The target is YigI, a bacterial medium/long-chain acyl-CoA thioesterase.

Target sequence: MMVNEQFEMGRKALRAQAFSQLVGAELIAFDSGHVTLEIPIRDALLQQNGFVHGGVLSYAADNALTFVGGSVLGPNVLTSEYKINYLKPGIGDRLVAYGSVVYAGKRQAVCRCDVYVIAEDKADALCATAQGTIVTFESGGADTQAH

Starting minibinder sequence: MERVTYGNVDIEIEREGDIALVRVYFRDSGETLTLPILAEKLGSLPRMARHLDKQYRERLRAAQ

In silico complex, binder last:
């Protein structure tokens, strides 16, 4: 299977998420076990003190976990749970979320995501880290096989 | 074959329109990964390579 076909399916899936379009997220890299999402930081994403809103960091982590879980389990996945730690204020030009797989089984994957803020003339700063469990769901009762 | 080194990984790039196929060679294991990346974001490869190496090493530790 062409590697770029999985990337294009991921790009289409991200584009179909209205909230992702509102946030401005971009799929930068995507293949089995690896995802990179990028979010340009703009004023609408800031909280009252001028830092990236914690909800945006959570969105970045949650979506990266789901995408990378889906990359090894298939497209029909749900986040079962995740935990996020907010480590540093998000001050900079863009966020980059790196998703990876810790464990992949048949119906579940444990995934991680590190979210960095990138600013010109500064070292990348780890703003948040997350781990979560992604699970498959089947189209229950939907059987396309002929009897 | 031309390869560029970023830390502990070697990278080879093949462009296919607006997507670049980045082949990553992990020196310690000999394992390879092919990762499609937006071609316009290739300037970020040094950062991405560093994090790919970090994620790879974390996966090895978790597999113990």
């Amino acid at each position: 299977m062409m590697v770029n076909e999985q990337f294009e399916m991921g790009r289409k899936a991200l584009r179909a998420q209205a909230f992702s379009q509102l946030v401005g997220a971009e799929l930068i890299a995507f293949d089995s076990g690896h995802v990179t999402l990028e979010i340009p930081i703009r004023d609408a994403l800031l909280q009252q003190n001028g830092f990236v809103h914690g909800g945006v960091l959570s969105y970045a982590a949650d979506n990266a976990l789901t995408f990378v879980g889906g990359s090894v389990l298939g497209p029909n996945v749900l986040t079962s749970e995740y935990k996020i730690n907010y480590l540093k204020p998000g001050i900079g030009d863009r966020l980059v979320a790196y998703g990876s797989v810790v464990y992949a089984g048949k119906r579940q994957a444990v995934c991680r995501c590190d979210v960095y803020v990138i600013a010109e003339d500064k070292a990348d700063a780890l703003c948040a880290t997350a781990q979560g469990t992604i699970v498959t769901f089947e189209s229950g009762g939907a059987d396309t096989q002929a009897h | 074959m031309e390869r560029v080194t970023y830390g502990n990984v070697d990278i080879e790039i093949e462009r296919e329109g607006d997507i670049a196929l980045v082949r990553v060679y992990f020196r310690d294991s000999g394992e390879t990964l092919t990762l499609p990346i937006l071609a316009e974001k290739l300037g970020s490869l040094p950062r991405m390579a560093r994090h790919l190496d970090k994620q790879y090493r974390e996966r090895l530790r978790a597999a113990q």

Every structure and every change in binding described here is computed rather than measured.

## Candidate 1

The Pro36Ala variant's predicted hold on the target is firmer than the starting binder's. In the binder's fourth strand, proline touches target Val3, Phe7, Phe30 and Asp31; alanine packs against only the first two. Alanine probably suits the strand better, restoring the backbone NH that proline lacks. This becomes the baseline.

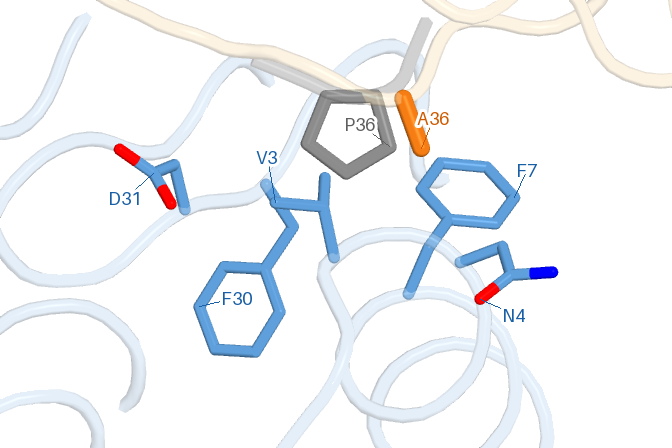
Pro36Ala beside target Val3, Phe7, Phe30 and Asp31, with the old side chain gray, the new one orange and target residues blue. Dashes in these pictures mark polar contacts in a single prediction; only those that persist from model to model count as bonds in the text.

## Candidate 2

Modelling suggests that Lys41Glu/Gln55Arg hinders recognition of the target. In the baseline, Lys41 lies against target Ile28 and pairs with Glu38, while Gln55 hydrogen-bonds to target Ser100. The candidate cannot be placed reliably. Repulsion from Glu38 is plausible, but either substitution could be responsible.

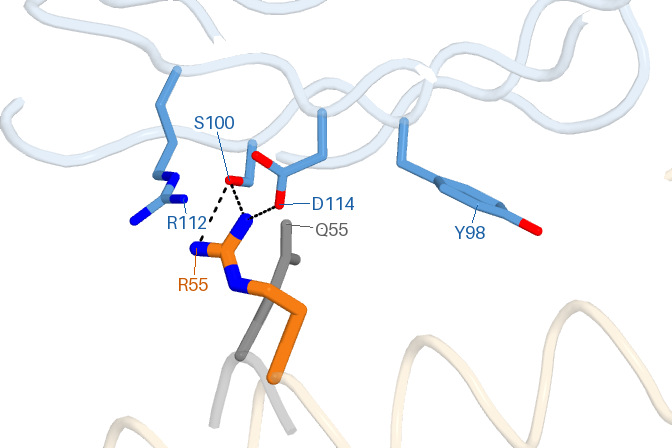
Gln55Arg near target Tyr98, Ser100, Arg112 and Asp114.

## Candidate 3

Once Lys41Met/Glu58Asp is made, the predicted interaction is severely undermined. Methionine cannot keep the salt bridge to target Glu38, and the shorter aspartate may not reach target Arg112 as Glu58 does. Without a dependable structure, both explanations remain inferences.

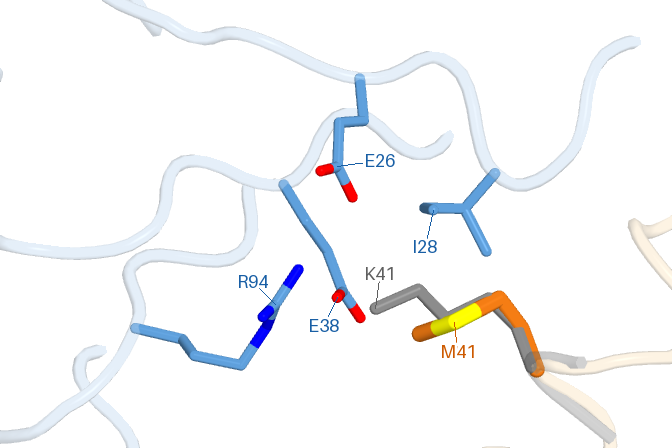
Lys41Met near target Glu26, Ile28 and Glu38.

## Candidate 4

The binder with Leu35Ile/Ala36Pro is predicted to be a much weaker hit than the baseline. Leu35 ordinarily meets target Asp31 and His34, and Ala36 meets target Val3 and Phe7; the new arrangement is uncertain. Restoring proline undoes the earlier gain, and a branched neighbour may add strain.

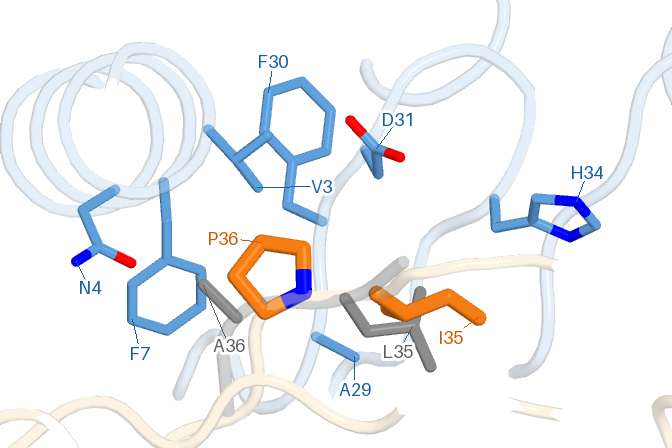
Leu35Ile/Ala36Pro beside target Val3, Phe7, Asp31 and His34.

## Candidate 5

With Met48Asn present, the binder's hold is expected to loosen. Met48 extends from the binder's helix to target Ala29 and Tyr98. No trustworthy placement emerges for asparagine, whose short, polar side chain probably replaces this nonpolar packing poorly.

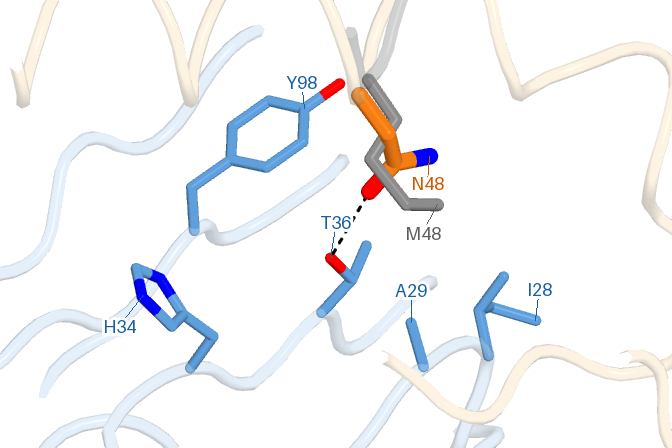
Met48Asn near target Ala29, Thr36 and Tyr98.

## Candidate 6

Judged against the baseline, the Leu38His variant's modelled hold is looser. Leu38 rests against target Phe7 and shares a backbone hydrogen bond with target Ile28. The variant's geometry is unresolved, but a polar ring may suit this hydrophobic spot less well.

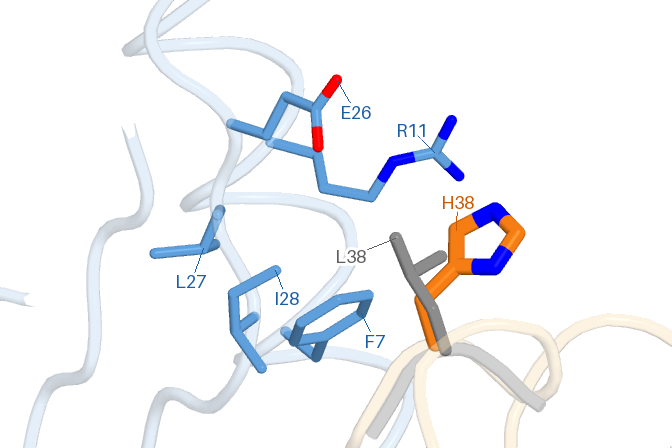
Leu38His near target Phe7, Arg11 and Ile28.

## Candidate 7

The model suggests that Leu38Trp also hinders recognition. Tryptophan still touches target Phe7, reaches Arg11 and hydrogen-bonds to the Leu27 backbone, but the backbone bond to target Ile28 disappears. Its bulk may disturb the strand pairing, and leucine stays.

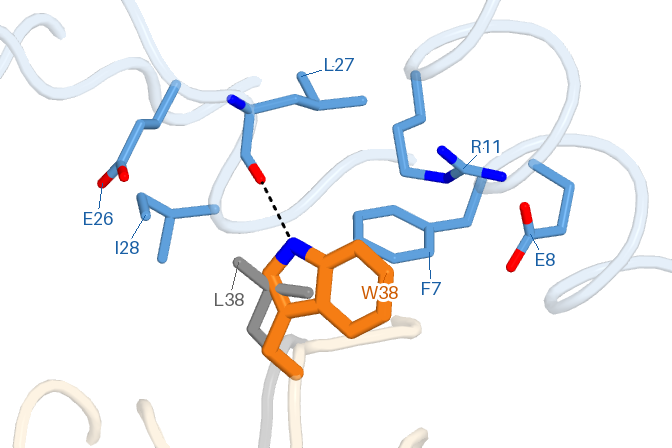
Leu38Trp beside target Phe7, Arg11, Leu27 and Ile28.

## Candidate 8

Once Met48Ile is made, the computed interaction is greatly strengthened. Position 48 exchanges target Ala29 and Tyr98 for Thr36. Among other shifts, binder Leu35 moves from target His34 to Ala29, and binder Leu38 gains target Arg11 and Glu26. Given the asparagine result, a compact, nonpolar side chain seems to seat the helix best. This becomes the baseline.

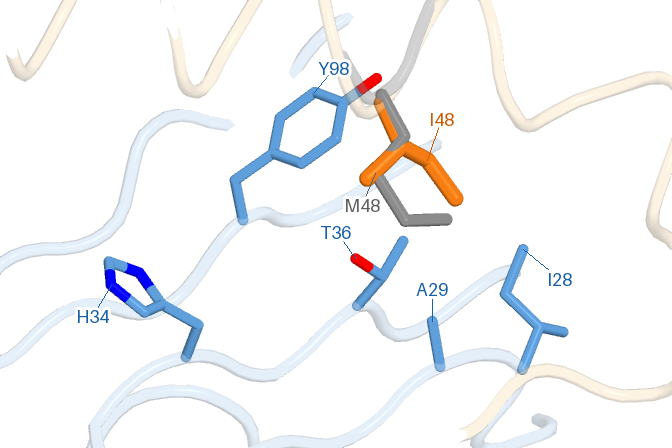
Met48Ile beside target Ala29, Thr36 and Tyr98.

## Candidate 9

The binder with Leu21Ile/Leu35Gln is a stronger predicted hit than the baseline. Ile21 keeps target Asn4 and adds Val3. Gln35 keeps target Ala29 and Phe30 and adds packing and a hydrogen bond with Asp31, a natural partner for an amide. Either gain could outweigh the packing that binder Leu38 loses. Both substitutions enter the baseline.

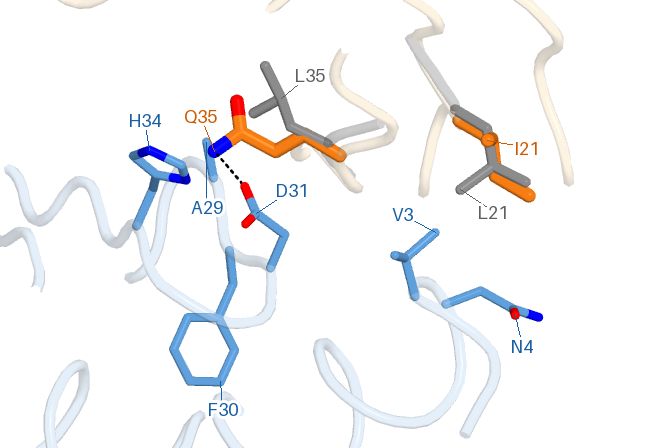
Leu21Ile/Leu35Gln beside target Val3, Asn4, Ala29, Phe30 and Asp31.

## Candidate 10

With Val9Leu present, the binder's hold is expected to stay about the same. Neither side chain makes lasting contact with the target from the second strand, and contacts elsewhere are both gained and lost. The baseline keeps valine.

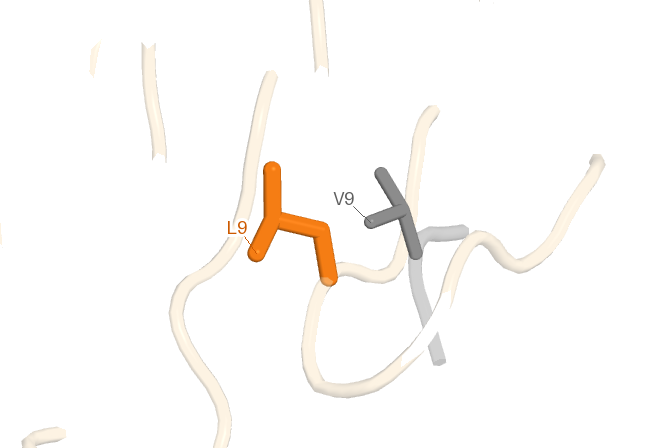
Val9Leu, with no target residue near enough to draw.

## Candidate 11

Against the baseline, the Leu33Tyr variant's predicted hold is looser. Leucine only grazes target Asp31 and His34, whereas tyrosine packs against both and hydrogen-bonds to His34. However, binder Gln35, Ile48 and His51 lose their packing against target Phe30, Thr36 and Tyr116, respectively. Accommodating the ring may cost more than it returns.

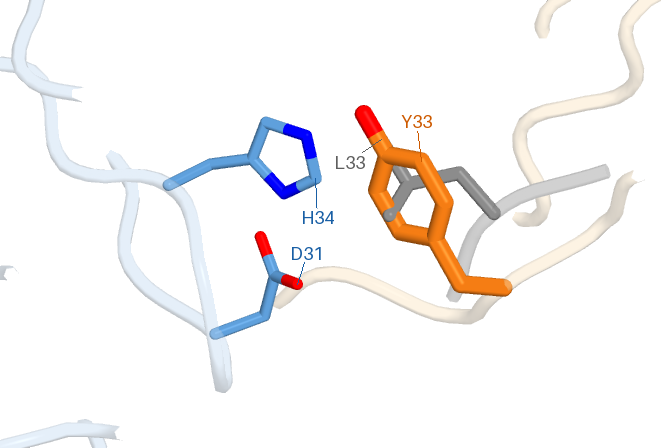
Leu33Tyr beside target Asp31 and His34.

## Candidate 12

Modelling suggests that Ile21Leu/His51Ile greatly hinders recognition. Leu21 gives up target Val3, while Ile51 touches target Tyr98 and Tyr116 as histidine does. Binder Ile48 loses target Thr36, and binder Tyr56 loses its hydrogen bond to target His34. A flat ring may fit the tyrosines better, but the two substitutions' effects cannot be separated.

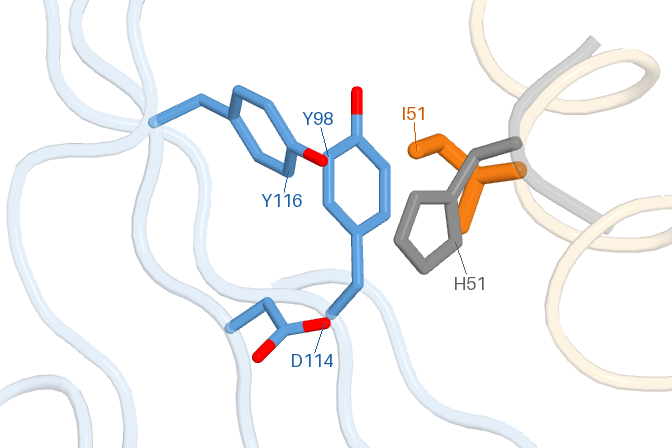
His51Ile beside target Tyr98, Asp114 and Tyr116.

## Candidate 13

Once Arg59Tyr is made, the predicted interaction is essentially preserved. Arginine only brushes target Ser100 and Val101, and tyrosine finds no stable partner, suggesting a peripheral position. The baseline is unchanged.

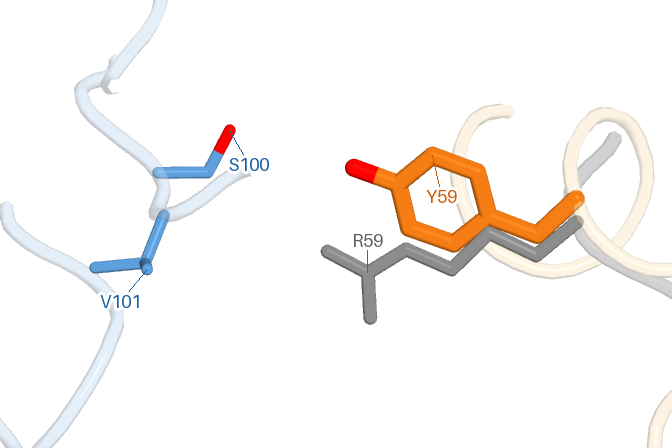
Arg59Tyr near target Ser100 and Val101.

## Candidate 14

The binder with Asp28Pro/Leu33Val is computed to be a much weaker hit. Binder position 28 has no persistent target contact either way. Val33 rests on target His34, which loses its hydrogen bond to binder Tyr56. These contacts hardly explain so large a drop; proline may distort the binder's loop.

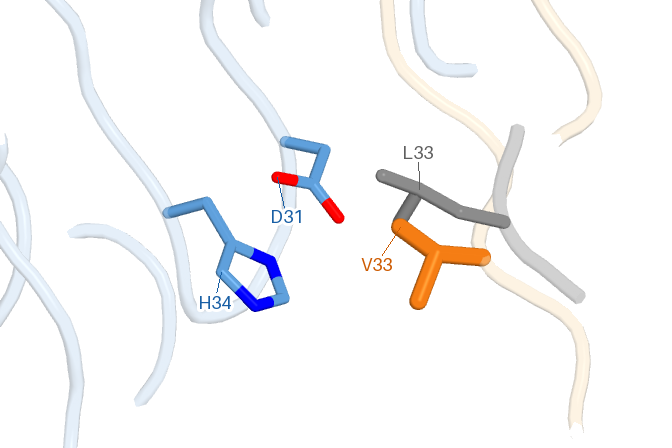
Leu33Val beside target Asp31 and His34.

## Candidate 15

With Ile37Met/Glu40Arg present, the predicted hold stays much as it is. Arg40 forms a salt bridge with target Glu26, where glutamate has no steady partner, but Met37 keeps only target Ala29 and loses Ile28. Binder Ile48 and Tyr56 also lose their contacts while others form. The changes appear to cancel, and neither substitution is kept.

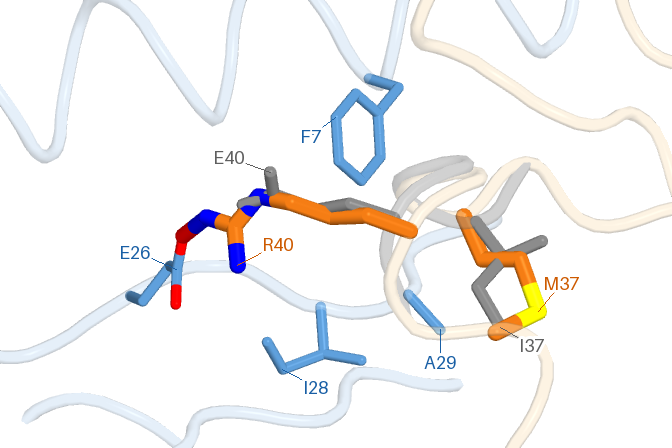
Ile37Met/Glu40Arg beside target Glu26, Ile28 and Ala29.

## Candidate 16

Compared with the baseline, the Ala36Arg variant's modelled hold is looser. Arginine retains alanine's packing with target Val3 and Phe7 and its backbone bond to Phe30, adding a hydrogen bond to Asn4 and a salt bridge to Asp31. Yet binder Ile21 loses target Val3, and binder Asp18 loses its salt bridge to target Arg11. The long side chain may displace its neighbours.

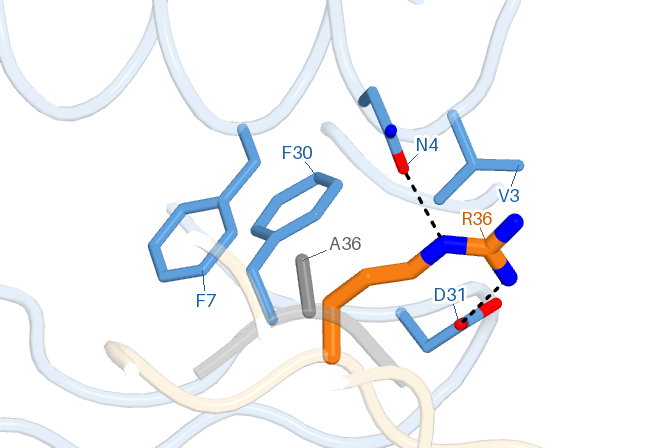
Ala36Arg beside target Val3, Asn4, Phe7, Phe30 and Asp31.

## Candidate 17

The model suggests that Ile19Gln hinders recognition. Isoleucine lies against Phe7 and Glu8 on the target's helix. Glutamine touches target Asn4 and Phe7 and hydrogen-bonds to Glu8 and the Asn4 backbone. These bonds may not repay the cost of stripping water from the amide, and isoleucine stays.

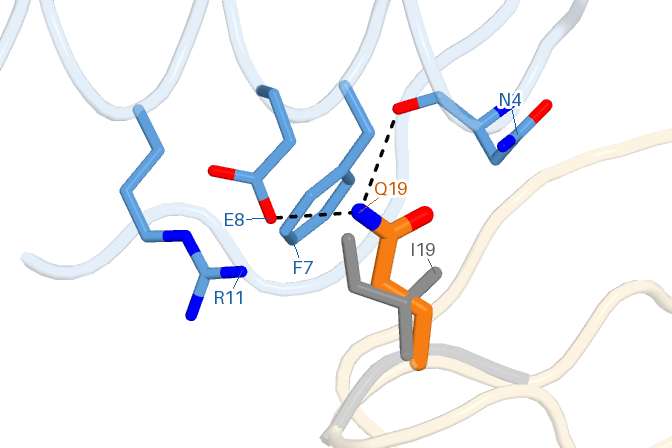
Ile19Gln beside target Asn4, Phe7 and Glu8.

## What the predictions favor

The best design is candidate 9, which carries Leu21Ile/Leu35Gln/Pro36Ala/Met48Ile. It is predicted to bind far better than the starting binder, through a confidently modelled interface.

Final sequence: MERVTYGNVDIEIEREGDIAIVRVYFRDSGETLTQAILAEKLGSLPRIARHLDKQYRERLRAAQ

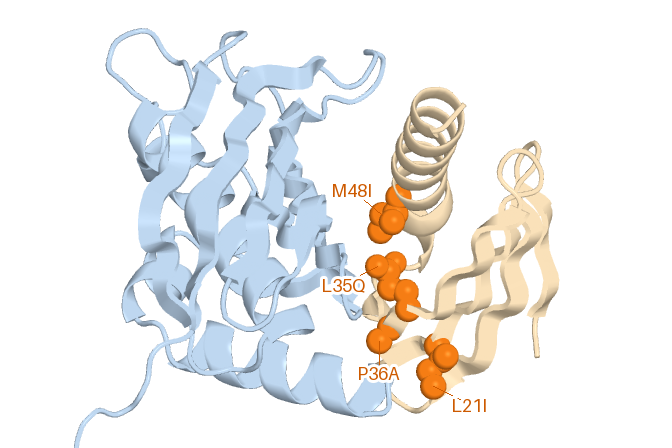
The final complex, with the target pale blue, the binder pale orange and side chains that differ from the start as orange spheres.

The predictions favor a binder strand that pairs with the target's backbone at Ile28 and Phe30. Along it, they prefer a small alanine at 36 and an aliphatic leucine at 38, both against target Phe7. Hydrophobic Ile19 covers the same target helix. Ile21, against target Val3, and Gln35, bonding to target Asp31, are supported as a pair.

On the binder's helix, compact, nonpolar Ile48 against target Thr36 brings the largest predicted gain. A positive Lys41 near target Glu26 and Glu38, and the His51 ring against target Tyr98 and Tyr116, look worth keeping, although that evidence comes from double substitutions.

The predictions disfavor proline or arginine at binder position 36, aromatic replacements at 33 and 38, and polar amides at 19 and 48. Extra hydrogen bonds or salt bridges are no guarantee of better predicted binding, especially when established contacts are lost with them.